Target, the ascorbate-specific PTS system EIIA component from Bacillaceae: MEQVHLHESRIQWEQKAGDWKDAIKKSAAPLLNDGDINETYVEAMIRNIEELGPYILIAPDVALPHARPEHGVEKAGFTVTVFKEPVPFPKGTDQSVSEARVFVCLAAVDSESHLGLLQQISGLIEDRSLIEALLQASSEADVHKALSGWNQ

Starting design, a 93-residue minibinder: MRELTEEQKKALKEFYNYILELAEKGRPTEKDLKKGQELADKALGKYNLGASLVLFALEFKIDKEIRKKFVESPSFEQLMGSNYKYIKEIIKQ

Structure prediction before any mutation:
């Protein structure tokens, strides 16, 4: 079973984002900097939300930015970015609360191996004590500490 | 111990059948996947992580054989989590 290791460079903490587009860009930046994704992928993630609403809000406080792999994914991976201040999104048609603080930016390729990646992400998001620790973080070091047990 | 109502069970059947339909289709559109999320919300309520991740998995699966294997796989069961017991009951019917 292949698992994607969450490297230290893929773990981030930010005081806030300028807006939800900035939040997505910041969450994607480590993947972009390493060449795992390109600018087209970042643009696709933003365009999807503009067109379809904030469908990436998958749990309280948690967003899963992603787009289709052919829009610029070179290598599978993900990041974890925690924003101290909530990031608001445009409301969708359902009028629900639309904000998040934990951004798991996902880059996947079309293979059976990305099912393992989704299982890893599911385990992270379902871990209530971990999410709470992430939400309590006041520095990047706090985020790294919170994820250290999970990442092993 | 919360059990699904008969209406929720019917909605979950609609969701599951739609997942099977998407697995058989050619590449699902983002609009197709949005419809899937609406069905999941109706059946299981907002913020059902497993249902959302199942839909995202189909978005990344362009090979029909991989999509079909996924919906019959232990990975699908794990993502659905505790809700999978209701899907098992639907399959038996």
């Amino acid at each position: 079973m292949e698992q994607v290791h969450l490297h230290e460079s893929r773990i981030q903490w930010e005081q806030k984002a300028g807006d939800w587009k900035d939040a997505i860009k910041k969450s994607a930046a480590p993947l972009l900097n390493d060449g795992d994704i390109n600018e087209t992928y970042v643009e696709a993630m933003i365009r999807n939300i503009e067109e379809l609403g904030p469908y990436i809000l998958i749990a309280p406080d948690v967003a899963l930015p992603h787009a289709r792999p052919e829009h610029g994914v070179e290598k599978a991976g993900f990041t974890v970015t925690v924003f101290k201040e909530p990031v608001p999104f445009p409301k969708g048609t359902d009028q629900s609360v639309s904000e998040a603080r934990v951004f798991v930016c996902l880059a996947a390729v079309d293979s059976e191996s990305h099912l393992g990646l989704l299982q890893q992400i599911s385990g992270l998001i379902e871990d209530r004590s971990l999410i709470e620790a992430l939400l309590q973080a006041s520095s990047e070091a706090d985020v790294h500490k919170a994820l250290s047990g999970w990442n092993q | 111990m919360r059990e699904l109502t008969e209406e929720q069970k019917k909605a979950l059947k609609e969701f599951y059948n739609y997942i099977l339909e998407l697995a058989e289709k050619g590449r699902p559109t983002e609009k197709d996947l949005k419809k899937g999320q609406e069905l999941a919300d109706k059946a299981l309520g907002k913020y059902n992580l497993g249902a959302s991740l199942v839909l995202f998995a189909l978005e990344f699966k362009i090979d029909k054989e991989i999509r079909k294997k996924f919906v019959e796989s232990p990975s699908f069961e794990q993502l659905m989590g505790s809700n999978y017991k209701y899907i098992k009951e639907i399959i038996k019917q």

The site on the target is built from loops and helices. The loops supply a largely hydrophobic stretch from Y55 to P60, followed by L64, H66, R68, P69 and E70, with D94, S96 and A108 further along the chain. The helices contribute N48 and L52, and a run from S111 and H114 through L115, L118 and S122 to I125 and E126. All structures and binding changes here come from a model's predictions, and none is measured. The starting design, which the model cannot place on the target with confidence, is the first working design.

Trial 1. The sequence containing F56K is predicted to bind the target more loosely. The mutation swaps an aromatic ring in binder helix 3 for a flexible, positively charged side chain. Neither version has a reliable placement, so contacts cannot explain the drop. F56 stays.

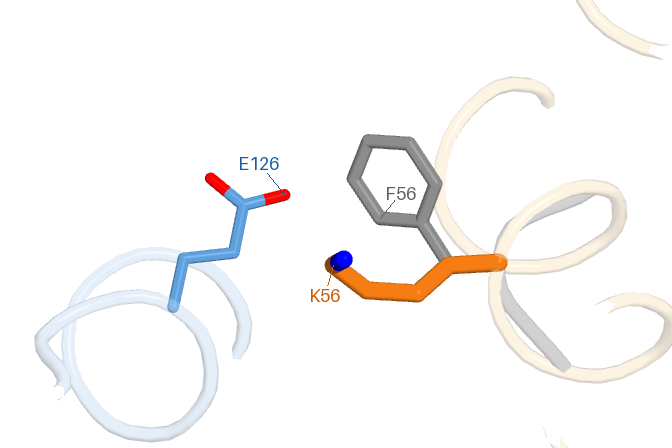
F56K near target E126, with the old binder laid onto the new pose, the old side chain in gray, the new one in orange and the target residue in blue. Throughout, dashed lines are the polar contacts of just the one model drawn; the description keeps to bonds found in a majority of the models.

Trial 2. Should K46L and K69I be adopted, the target is expected to be held more weakly. Two binder lysines, one in a loop and one in helix 4, become hydrophobic. The pose remains uncertain, and the effects of the two cannot be separated. Both lysines stay.

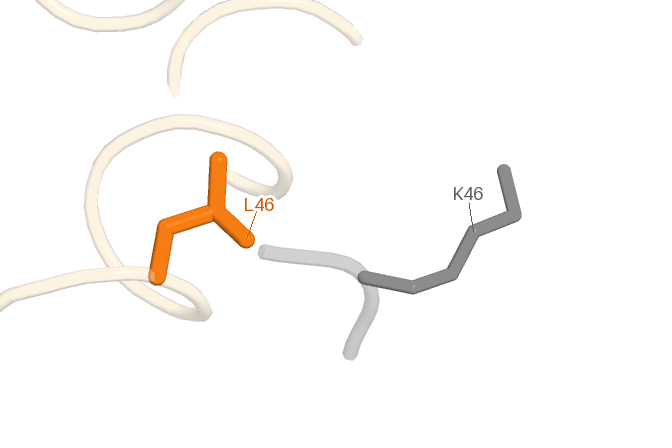
K46L, with the old binder laid onto the new pose and no target residue near enough to draw.

Trial 3. L53H makes predicted binding weaker. A leucine in binder helix 3 gives way to a more polar imidazole ring. Losing hydrophobic surface may matter, but there is still no trustworthy pose to check this against. The working design is unchanged.

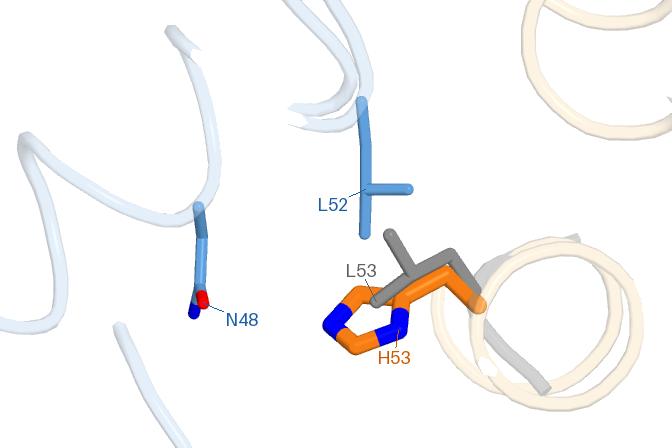
L53H with target N48 and L52, the old binder laid onto the new pose.

Trial 4. From what the model says, L33V likely enhances binding by a large margin. The binder now takes a confident pose, in which V33, on helix 2, just grazes target Y55. So light a contact does not account for so large a gain. One possibility is that the shorter side chain lets the helix settle against the target where leucine would crowd it. L33V enters the working design.

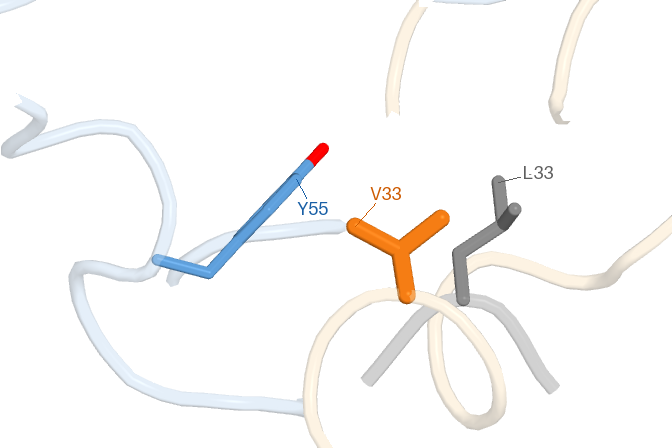
L33V with target Y55.

Trial 5. The sequence containing G81Y and S82H is modelled as binding far more loosely. Beforehand, binder loop residue G81 brushes target E126, and S82 in helix 6 makes no lasting contact. Afterwards the model loses confidence in the pose. A bulky ring may not fit where glycine sits, or the loop may need glycine's backbone freedom, though the histidine could also be responsible. Neither mutation is kept.

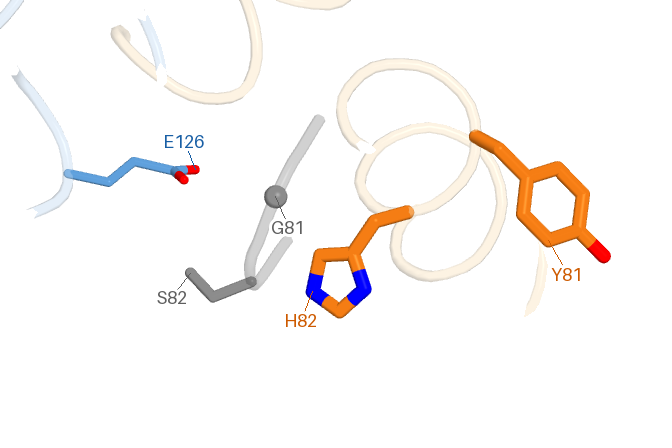
G81Y and S82H with target E126, the variant laid onto the earlier design's pose.

Trial 6. Should P28V and I66E be adopted, the target is predicted to be held more tightly. Binder loop position 28 makes a backbone hydrogen bond to target R68 as either proline or valine. In helix 4, I66 has no steady partner on the target, whereas E66 hydrogen bonds to target S111, a natural pairing of carboxylate and hydroxyl. Elsewhere, binder E30 gains a hydrogen bond to target N48 and binder E59 a backbone hydrogen bond to target R68, while binder Q37 stops packing against target Y55. The added polar contacts plausibly help, but neither mutation is tested alone. Both are carried forward.

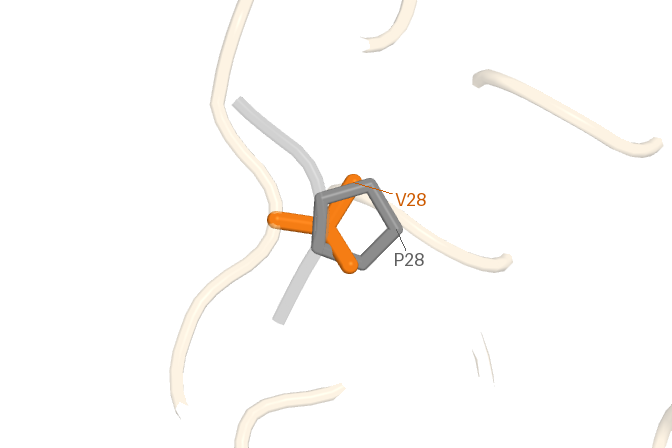
P28V, with no target residue near enough to draw.

Trial 7. R27K with F60K makes computed binding much weaker. Binder loop residue R27 lies against target R68, despite their like charges, and forms a salt bridge with target E70. K27 stays against R68 but loses the bridge. In helix 3, binder F60 nestles among target P69, A108, D110, S111 and H114. K60 keeps only H114 from that set and adds a hydrogen bond to the backbone of target A67. Binder L79 also comes away from target L118. This trial alone cannot apportion the damage, and both mutations are dropped.

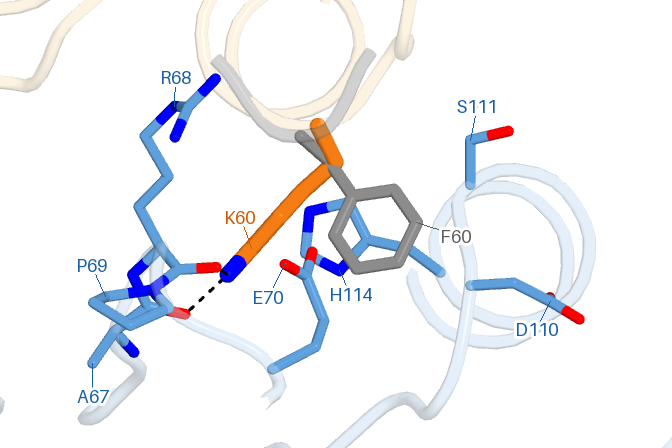
F60K with target A67, R68, P69, E70, D110, S111 and H114.

Trial 8. According to the model, R27K alone likely has little effect on binding. The lysine remains near the positive charge of target R68 but gives up both the packing against it and the salt bridge to target E70. Those contacts therefore seem dispensable, which points to F60K as the main cause of the loss in trial 7. The working design retains R27.

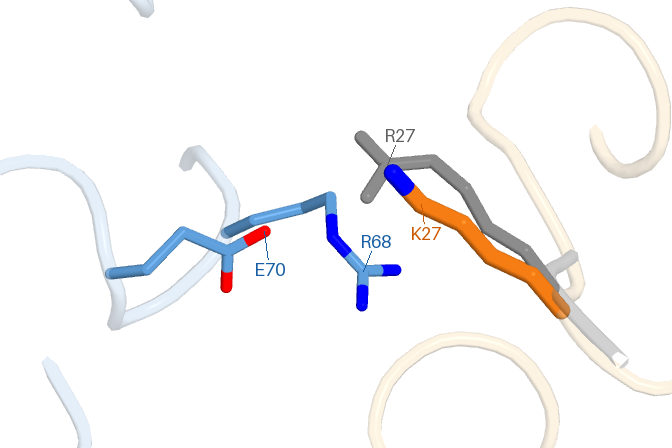
R27K with target R68 and E70.

Trial 9. The sequence containing F60A is predicted to bind about as tightly as the working design. Alanine still touches target P69, S111 and H114, though it no longer reaches A108 or D110. The large ring is apparently unnecessary. Lysine's trouble at this position is then more likely its charge or length in a partly enclosed spot than the absence of phenylalanine. F60A is not taken up.

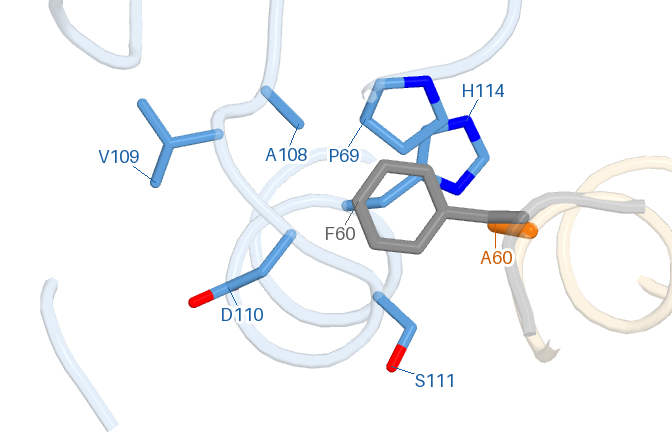
F60A with target P69, A108, V109, D110, S111 and H114.

Trial 10. Should E59K be adopted, the modelled hold on the target will be far weaker. E59, in binder helix 3, makes a backbone hydrogen bond to target R68. With the charge reversed, the binder takes a different pose, where K59 hydrogen bonds to target S122 and forms a salt bridge with target E126. A positive charge beside R68 may disfavor the original arrangement, and attractive new contacts evidently do not guarantee a better interface. E59 stays.

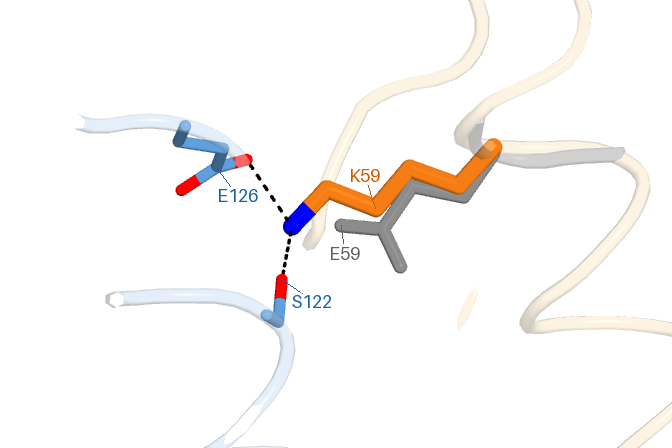
E59K with target S122 and E126, the old binder laid onto the new pose.

Trial 11. F60T with K61T makes predicted binding stronger. Binder T60 keeps the ring's contacts with target P69, A108 and H114, drops those with D110 and S111, and adds a hydrogen bond to H114. In the adjoining binder loop, K61 rests against target S111, while its replacement T61 also hydrogen bonds to H114. Threonine offers a methyl for packing and a hydroxyl for the histidine, which seems to suit this patch, although the gain belongs to the pair.

Elsewhere, binder V33 now packs against target Y55, and binder E59 hydrogen bonds to target H66. The backbone hydrogen bonds from binder V28 and E59 to target R68 disappear, as does the bond from binder E66 to target S111. Both threonines join the working design.

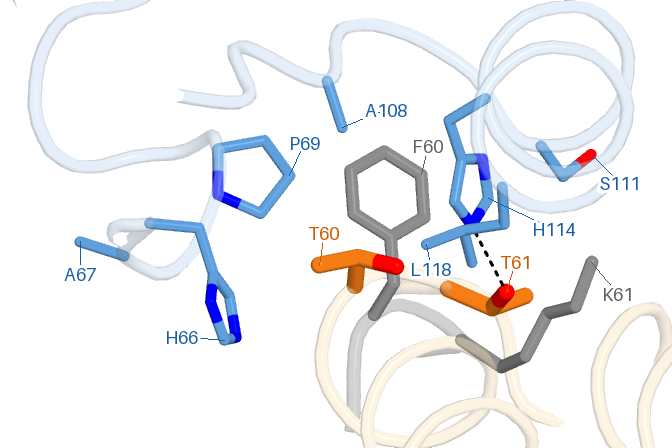
F60T and K61T with target H66, A67, P69, A108, S111, H114 and L118.

Trial 12. From what the model says, F56Y with E66D likely diminishes binding. Binder F56 sits against target Y55, I58, L64 and H66. Tyrosine preserves all of this and adds a hydrogen bond to the backbone of Y55. Binder E66 only skims target S111, whereas D66 lies near the like charge of target E112. The hydrogen bond from binder T60 to target H114 is also lost. That loss, the repulsion or the cost of burying a hydroxyl could outweigh the new bond. Neither mutation is kept.

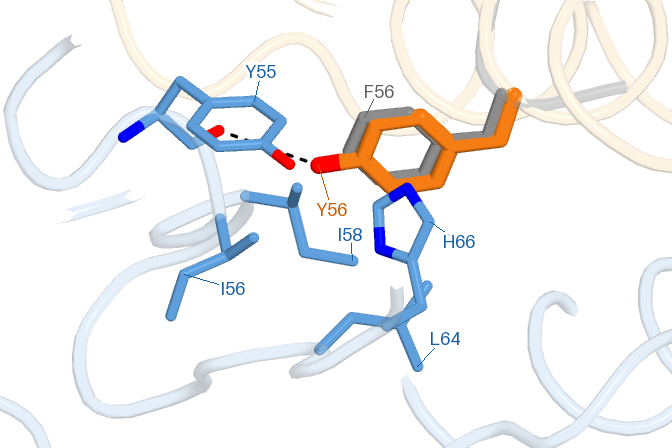
F56Y with target Y55, I56, I58, L64 and H66.

Trial 13. The sequence containing R27K and T60K is computed to bind far more loosely. In the working design, R27 pairs with target E70, and T60 fits against target P69, A108 and H114. The variant cannot be placed reliably at all. Since R27K alone changes little in trial 8, lysine at position 60 is again the likelier cause. R27 and T60 remain.

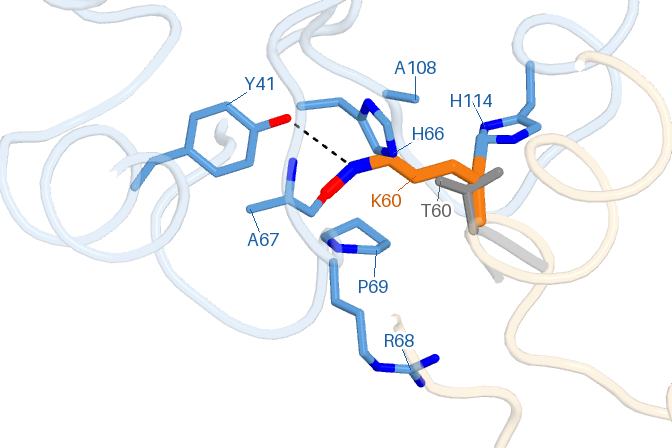
T60K with target Y41, H66, A67, R68, P69, A108 and H114.

Trial 14. Should K31L and E66D be adopted, the target is expected to be held more weakly. In binder helix 2, L31 turns the lysine's glancing touch on target L52 into real packing, while binder D66, like E66, hardly reaches target S111. Binder V28 and E59 regain their backbone hydrogen bonds to target R68, and binder Y47 gains a hydrogen bond to the backbone of target V97. However, binder E30 loses its salt bridge with R68, and binder T61 its hydrogen bond to target H114. These losses may matter more than the gains. E66D also appears in trial 12, but is never isolated. Both mutations are set aside.

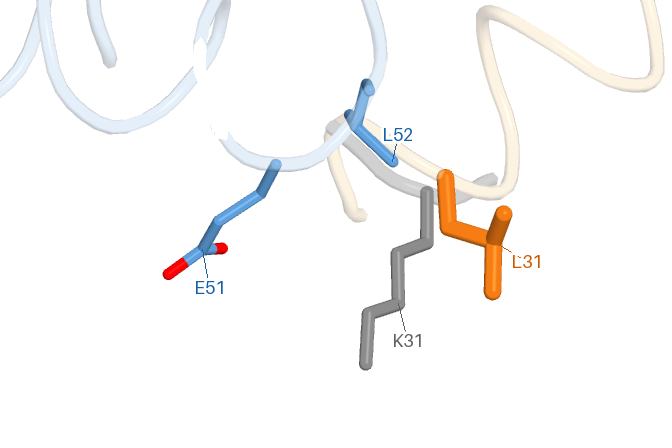
K31L with target E51 and L52.

Trial 15. K46Y with F56W makes modelled binding much weaker. Binder loop residue K46 forms a salt bridge with target D94 and a hydrogen bond to target S96, while tyrosine finds no stable partner. Binder W56 still lies against target I58, L64 and H66, but no longer against Y55. Binder V33 also loses its packing with Y55, although binder K31 now packs against target L52. Removing the charge pair and forcing in a larger ring are both plausible causes. Neither mutation is kept.

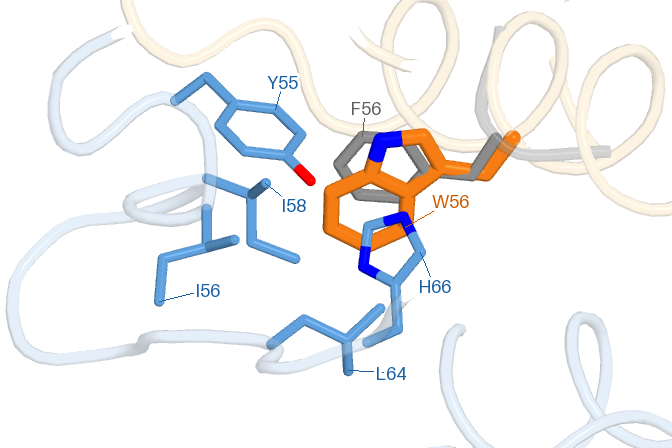
F56W with target Y55, I56, I58, L64 and H66.

The best of the series is the working design from trial 11, which carries P28V, L33V, F60T, K61T and I66E. It has a confident modelled interface and is predicted to bind far better than the start.

Final design: MRELTEEQKKALKEFYNYILELAEKGRVTEKDVKKGQELADKALGKYNLGASLVLFALETTIDKEERKKFVESPSFEQLMGSNYKYIKEIIKQ

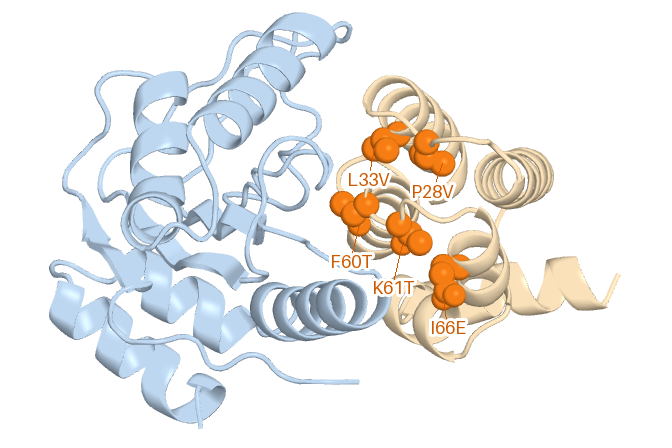
The whole final complex, with the target in pale blue, the binder in pale orange and side chains that differ from the start as orange spheres.

The predictions favor a binder whose helix 3 lays hydrophobic side chains across the site: F56 against target Y55, I58, L64 and H66, L49 against target I58, I125 and E126, and L53 against target S122. Binder Y47 covers target L57 to P60, while binder F70 meets target L115 and binder L79 meets target L118 and Q119, though these three are never varied. Beside target Y55, valine is strongly preferred to leucine at binder position 33. Near target H114, the model favors small hydroxyl-bearing side chains, the paired T60 and T61.

Polar partners complete the predicted interface: binder E30 with target N48 and R68, binder E59 with target H66, and binder K46 with target D94 and S96. The salt bridge from binder R27 appears to matter less. The clearest thing to avoid is lysine at binder position 59 or 60. Larger rings at 56, bulky residues at 81 and 82, aspartate at 66 and removal of the lysine at 46 are also suspect, although each is seen only alongside another mutation.